User: The target is a STAS/SEC14 domain-containing protein from Burkholderiales.

Target sequence: MPYELTWEPEGVMRRYHGDVTVHERRRSLEAICGDRRFDDLRYAITDYLAVGHYEASEDATMEIAALHVAPLVTNPRLVIAAVAVRDDVVAHIRQLMALGWLRAPYRLFDRLDEARAWVSDPLR

Starting binder: MTEEELEEEIERLRRLIGRYSAQPEFSKEVMESGDENEKIIYRIAYKTALEAIDELREAIDELERRQ

Predicted starting complex, target first:
Amino acid sequence: MPYELTWEPEGVMRRYHGDVTVHERRRSLEAICGDRRFDDLRYAITDYLAVGHYEASEDATMEIAALHVAPLVTNPRLVIAAVAVRDDVVAHIRQLMALGWLRAPYRLFDRLDEARAWVSDPLR
Amino acid sequence: MTEEELEEEIERLRRLIGRYSAQPEFSKEVMESGDENEKIIYRIAYKTALEAIDELREAIDELERRQ
């Protein structure tokens, strides 16, 4: 599988690696949103630093965004961090942010330690 | 896949159906009181949630046949 999930007491760490299709992105989202721990999550971090081929399209971006709407309404305390530096991945993440369909705090970082500091900040 | 793994997967899919089943109620609220942009977003999300629920039900049926 091109993703690994690490569950933490208040969050989940999703790490993508290798070749990542839209199907696998949807599967990882379903794995998070269907987990019994989802309602207790305060944050989700997605680390894109190890991706190889990354499949993206406008139609896929809209589908993935639409699949976030109900989960985020049902857990309004969830914040989302993305960790990416490669231009194509960053452009896709910014397109997802620009849609405005994900109604949660959603930020992009160059480094995992910056993302972890942000999700752990009690003042955010 | 072990029997225990199969049961856990079915339960996960049922939880996911439950989560998307809440979408129609939130969309009704937005249709009654939201602005036009918000209505468009929630209309698309409503359709996507219904399609996802149908696919998840079929997946559960298939897994249950393997038991």
């Amino acid at each position: 599988m091109p993703y690994e999930l690490t569950w933490e007491p208040e969050g989940v760490m999703r790490r993508y690696h290798g070749d990542v299709t839209v199907h696998e992105r949807r599967r990882s989202l379903e794995a998070i949103c269907g987990d019994r721990r989802f309602d207790d999550l305060r944050y989700a971090i997605t680390d894109y630093l190890a991706v190889g081929h990354y499949e993206a399209s406008e139609d896929a971006t809209m589908e993935i965004a639409a699949l976030h709407v109900a989960p985020l309404v049902t857990n309004p305390r969830l914040v989302i961090a993305a960790v990416a530096v490669r231009d194509d991945v960053v452009a896709h993440i910014r397109q997802l942010m620009a849609l405005g369909w994900l109604r949660a705090p959603y930020r992009l970082f160059d480094r995992l330690d910056e993302a972890r500091a942000w999700v752990s900040d009690p003042l955010r | 896949m072990t029997e225990e793994e199969l049961e856990e997967e079915i339960e996960r899919l049922r939880r996911l159906i439950g989560r998307y089943s809440a979408q129609p109620e939130f969309s009704k609220e937005v249709m009654e009181s939201g602005d036009e942009n918000e209505k468009i977003i929630y209309r698309i999300a409503y359709k996507t949630a219904l399609e996802a629920i149908d696919e998840l039900r079929e997946a559960i049926d298939e897994l249950e046949r393997r038991q």

Reply: All structures and binding effects here come from computational prediction, not laboratory measurement.

User: The first candidate has L16F and E55K. Binder L16, in helix 1, packs against target E30, C33 and G34; E55, in helix 2, forms a salt bridge with target R26. How would its predicted affinity compare?

Reply: Predicted affinity is roughly unchanged, so the starting binder remains the reference. The pose shifts: F16 keeps target E30 and C33, while K55 pairs with E30, perhaps replacing the lost bridge.

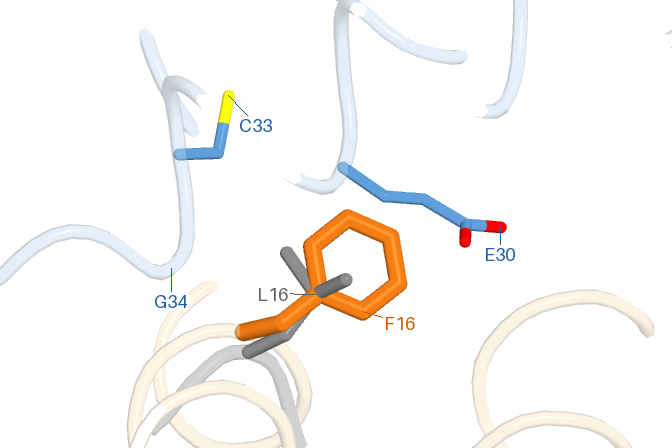
L16F beside target E30, C33 and G34, with the old side chain gray, the new one orange and target residues blue. In every panel, a dashed line is a polar contact in that particular model; only those that persist from model to model count as bonds in the text.

User: Binder R19 hydrogen-bonds to target T74 and the C33 backbone, pairs with D39, and lies against C33, F38 and P71. Would R19N outcompete the reference?

Reply: No, it is predicted to lose badly. N19 keeps the backbone bond and touches target T74, but seems too short to fill the site.

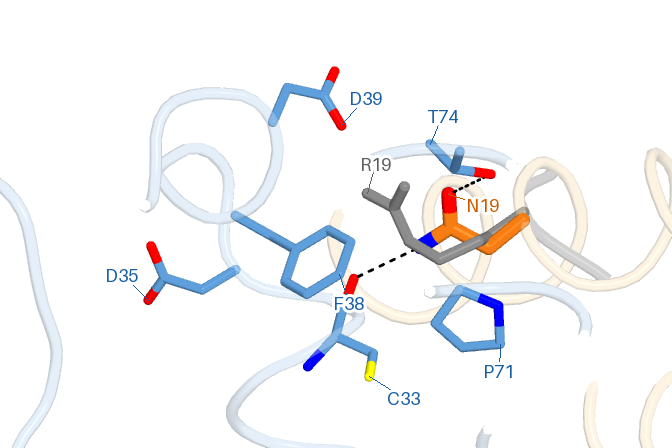
R19N with target C33, F38, D39, P71 and T74.

User: How is binding affected by R12E with A45P? Binder R12 touches target G34 and bonds to the E30 backbone; A45 rests on target V69.

Reply: Very negatively, in the prediction, and no reliable pose emerges. Proline may disrupt helix 2, or glutamate may repel target E30.

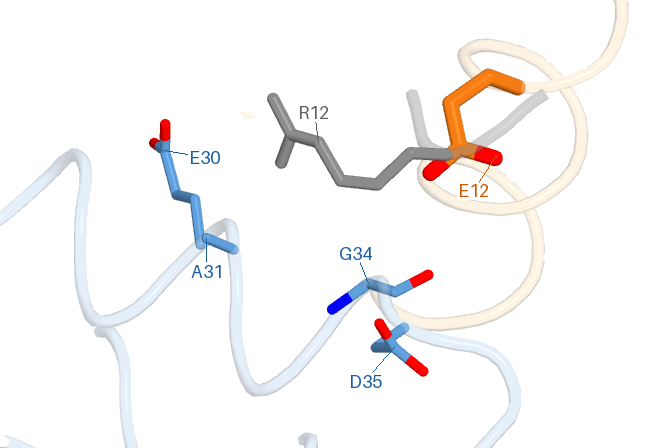
R12E near target E30 and G34.

User: Can L16K, at the contact with target E30, C33 and G34, out-bind the reference?

Reply: No, it is predicted to fall far short, with no dependable pose. Burying a charge here is probably costly.

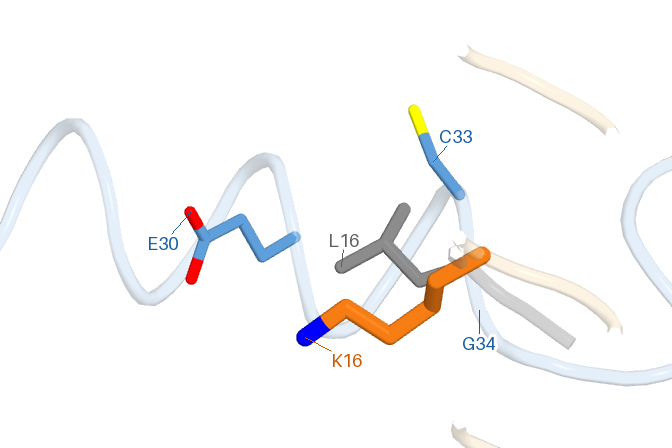
L16K near target E30, C33 and G34.

User: Binder R15 bonds to the target's G34 backbone and lies against the like-charged R36. Q23 contacts target V69 and bonds to the A70 backbone. Is weaker binding predicted for R15H with Q23E?

Reply: Yes, weaker binding is predicted. H15 only touches target G34, and E23 only A70. Losing both backbone bonds and the V69 contact may outweigh any relief from repulsion.

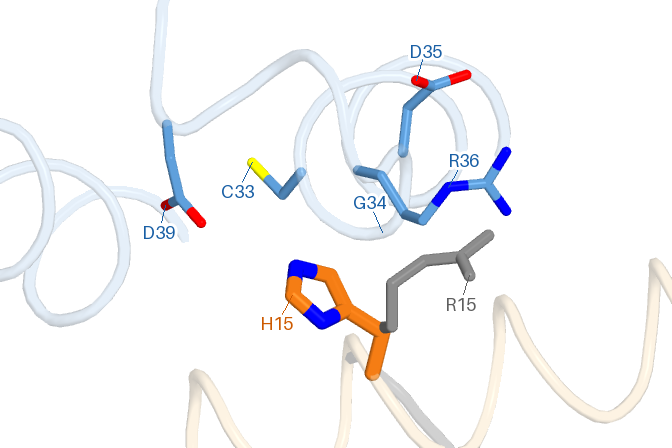
R15H near target G34 and R36.

User: Is R19Y, replacing the arginine between target C33, D39 and P71, expected to enhance or reduce affinity?

Reply: It is expected to reduce it. Y19 contacts target C33, F38 and T74 and hydrogen-bonds to D39. However, it and binder Y20 both lose target P71, suggesting the ring fits awkwardly.

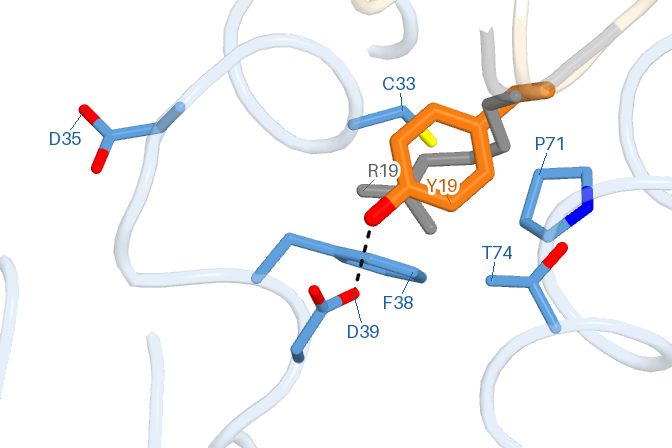
R19Y with target C33, F38, D39, P71 and T74.

User: Imagine I41M with A49G, both in helix 2. Binder I41 touches target W101; A49 has no steady partner. How does predicted affinity compare?

Reply: Predicted affinity is higher, and this becomes the reference. M41 reaches target V69, W101 and R103, and binder N37 gains a hydrogen bond to W101. Methionine's flexible reach may help, though neither substitution is tried alone.

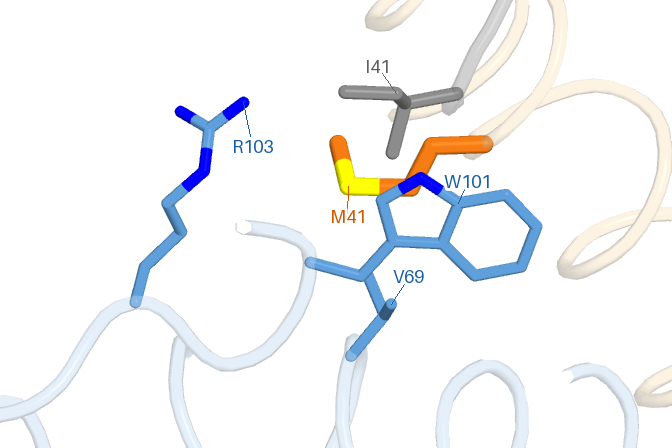
I41M with target V69, W101 and R103.

User: Would F26Y with N37R outcompete this reference? Binder F26 touches target V73; N37 bonds to target W101 and the L99 backbone.

Reply: Plausibly not; the predictions are evenly matched, so the reference stays. Y26 keeps target V73, while R37 finds no lasting partner, suggesting those bonds are dispensable.

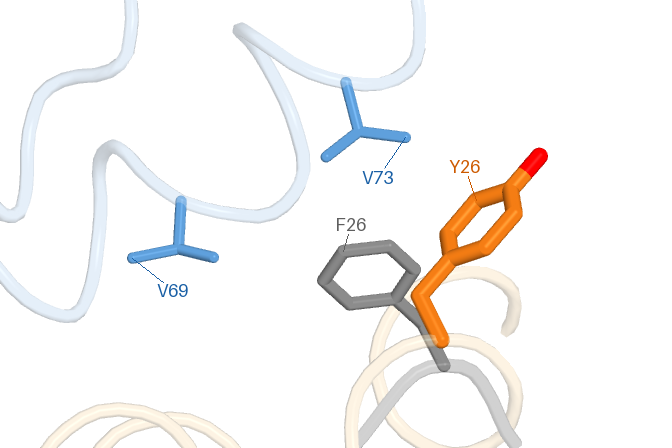
F26Y near target V69 and V73.

User: How is binding affected by F26L with E38V? Binder F26 rests on target V73, and E38 pairs with target R103.

Reply: Hardly at all, as modelled. L26 still covers target V73, while V38 only grazes R103. Neither the ring nor the salt bridge seems essential.

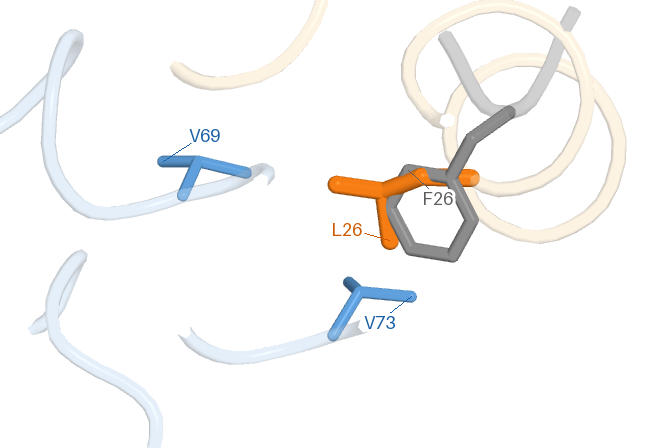
F26L near target V69 and V73.

User: Can N37D, changing the partner of target L99 and W101, out-bind the reference?

Reply: No, a tie is predicted. D37 makes no steady contact, again suggesting that this position contributes little.

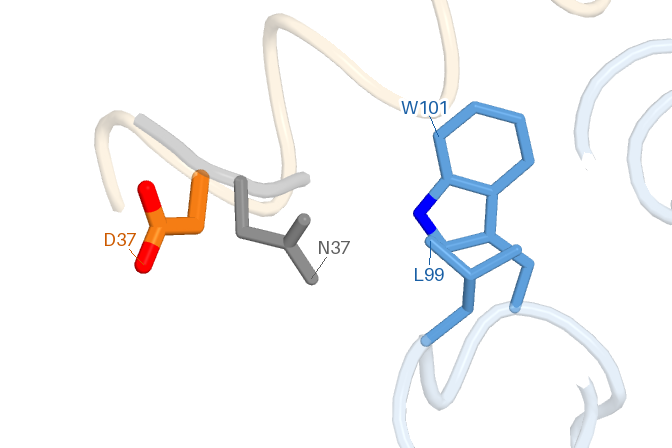
N37D near target L99 and W101.

User: Is weaker binding expected from R19L with Y20W? Binder R19 spans target C33 to T74; Y20 contacts target L67, A70 and P71 and bonds to the L67 backbone.

Reply: No, comparable binding is expected, and the reference stays. L19 covers target A70, P71 and T74, while W20 keeps the L67 bond and reaches E30. New packing, including more from helix 2, may offset arginine's lost polar contacts.

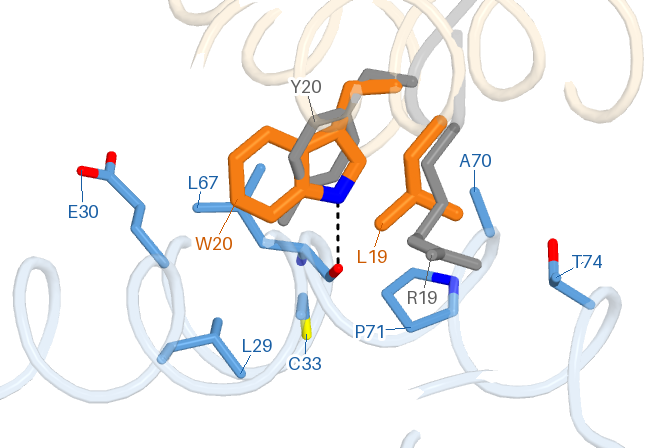
R19L and Y20W with target E30, L67, A70, P71 and T74.

User: Is L16K with E38W expected to enhance or reduce affinity? The old residues contact target E30, C33 and G34, and target R103, respectively.

Reply: It is expected to reduce it sharply, leaving no credible pose. L16K does the same alone in the starting binder, so it may be explanation enough.

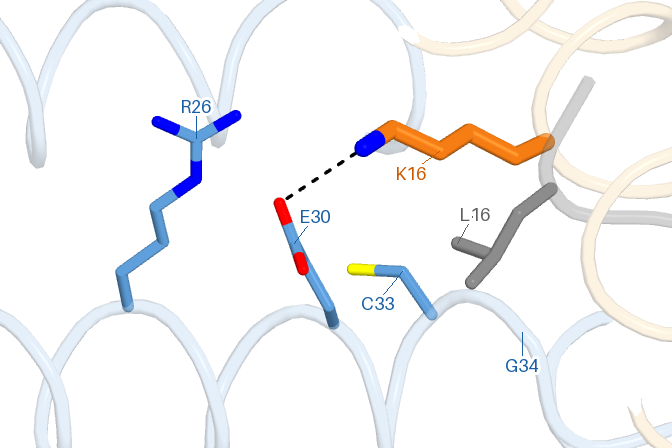
L16K near target E30, C33 and G34.

User: Imagine E38I with A45G, where binder E38 pairs with target R103 and A45 touches target V69. How does predicted affinity compare?

Reply: Predicted affinity is lower. I38 has no steady partner, G45 only brushes target A66, and binder Y20 loses its backbone bond. Since E38V is tolerated in another pair, glycine's lost packing and weaker helix preference are the likelier cause.

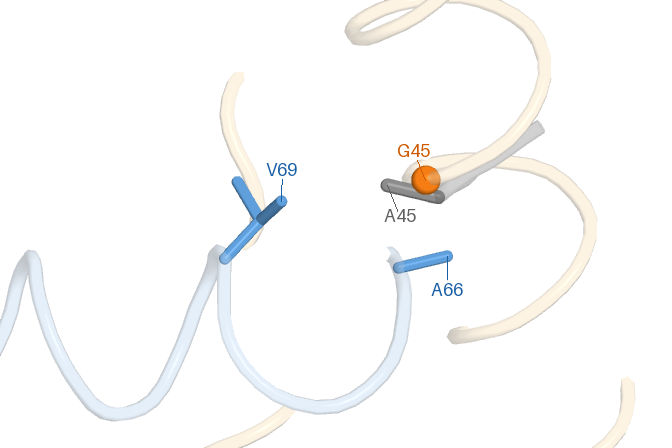
A45G near target A66 and V69.

User: Binder A52, in helix 2, only grazes target R26. Would A52L outcompete the reference?

Reply: Yes, the prediction says it would, making it the new reference. L52 packs against target E30, probably filling space alanine leaves empty. Binder I44 gains target M62 and E63, and Q23 bonds to the A66 backbone, though some contacts with target V69 and V73 disappear.

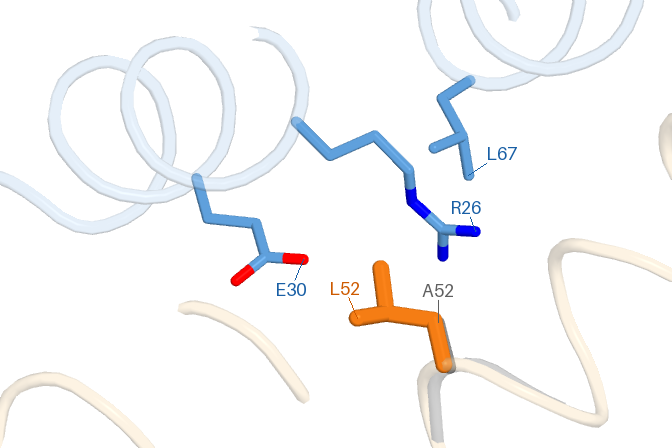
A52L with target R26, E30 and L67.

User: How is binding affected by R12A with R19H? Binder R12 touches target G34; R19 bridges to target D39 amid C33, F38, P71 and T74.

Reply: Predicted binding barely changes, and the reference stays. A12 hardly reaches target G34. H19 loses the salt bridge but keeps the packing and both hydrogen bonds, which may suffice.

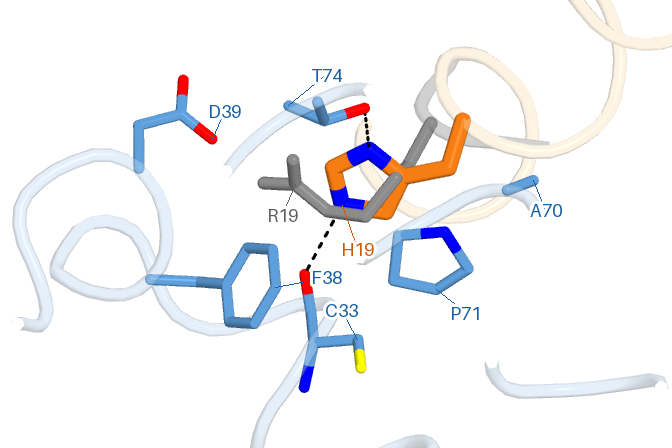
R19H with target C33, F38, D39, P71 and T74.

User: Can Q23M with L56Y out-bind the reference? Binder Q23 contacts target V69 and bonds to the A66 and A70 backbones; L56 has no steady partner.

Reply: No, they tie in the prediction. M23 keeps the packing on target V69 and A70 without the bonds. Y56 hydrogen-bonds to target E30, possibly compensating.

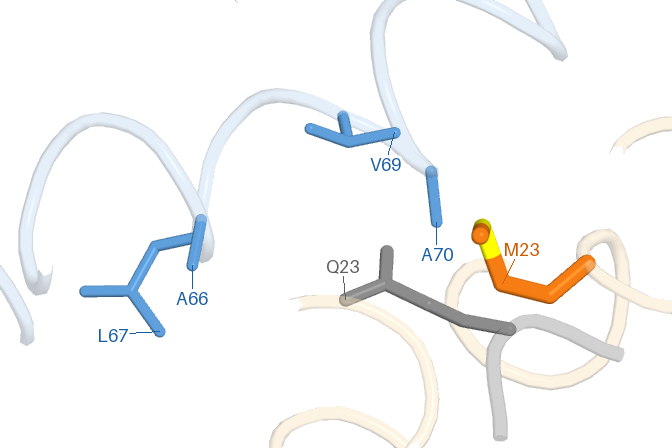
Q23M with target A66, V69 and A70.

User: Binder R14, in helix 1, makes no steady target contact. Is weaker binding predicted for R14K?

Reply: No, comparable binding is predicted, so the reference stays. K14 also stays clear of the target and preserves the charge.

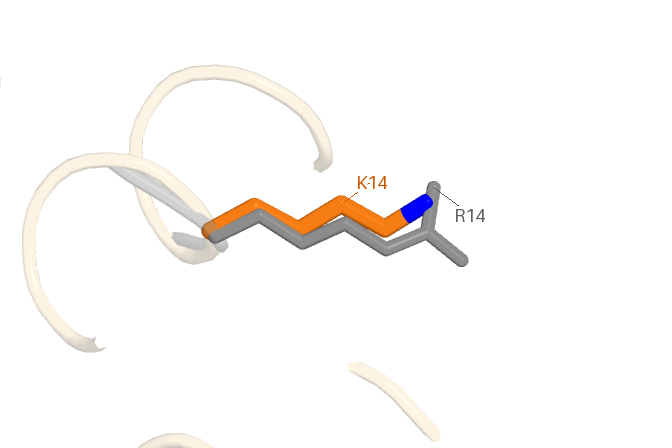
R14K, with no target residue close enough to draw.

User: Which design comes out best, and what does this target want?

Reply: The best carries I41M, A49G and A52L, and is predicted to bind far better than the start: MTEEELEEEIERLRRLIGRYSAQPEFSKEVMESGDENEKIMYRIAYKTGLELIDELREAIDELERRQ

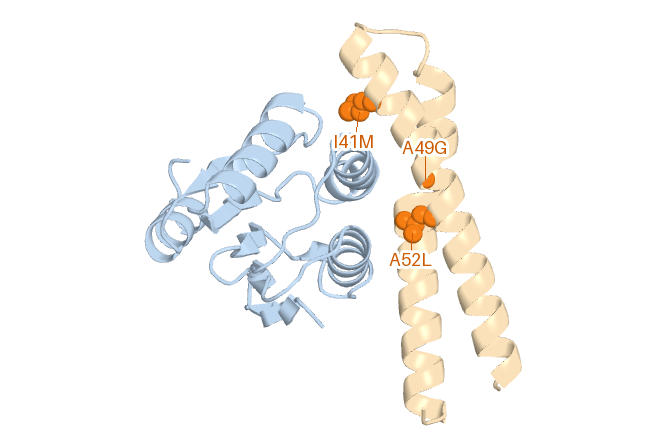
The final complex, with the target pale blue, the binder pale orange and the changed side chains as orange spheres.

On binder helix 1, the predictions favor a hydrophobic residue at 16 against target E30, C33 and G34. Position 19 appears to need a side chain that packs on target P71: arginine does, as do histidine and leucine in paired substitutions, while asparagine and tyrosine do not. Binder Y20 and Q23 combine packing with backbone bonds along target A66 to P71, and R15 bonds to the G34 backbone.

On helix 2, they favor nonpolar contact: leucine at 52 against target E30, I44 across target M62, E63 and A66, and methionine at 41, alongside G49, against target W101. Binder positions 14, 26, 37 and 38 look tolerant. The predictions argue against L16K, R19N and R19Y and, less certainly because they come in pairs, against proline or glycine at 45 and R15H with Q23E.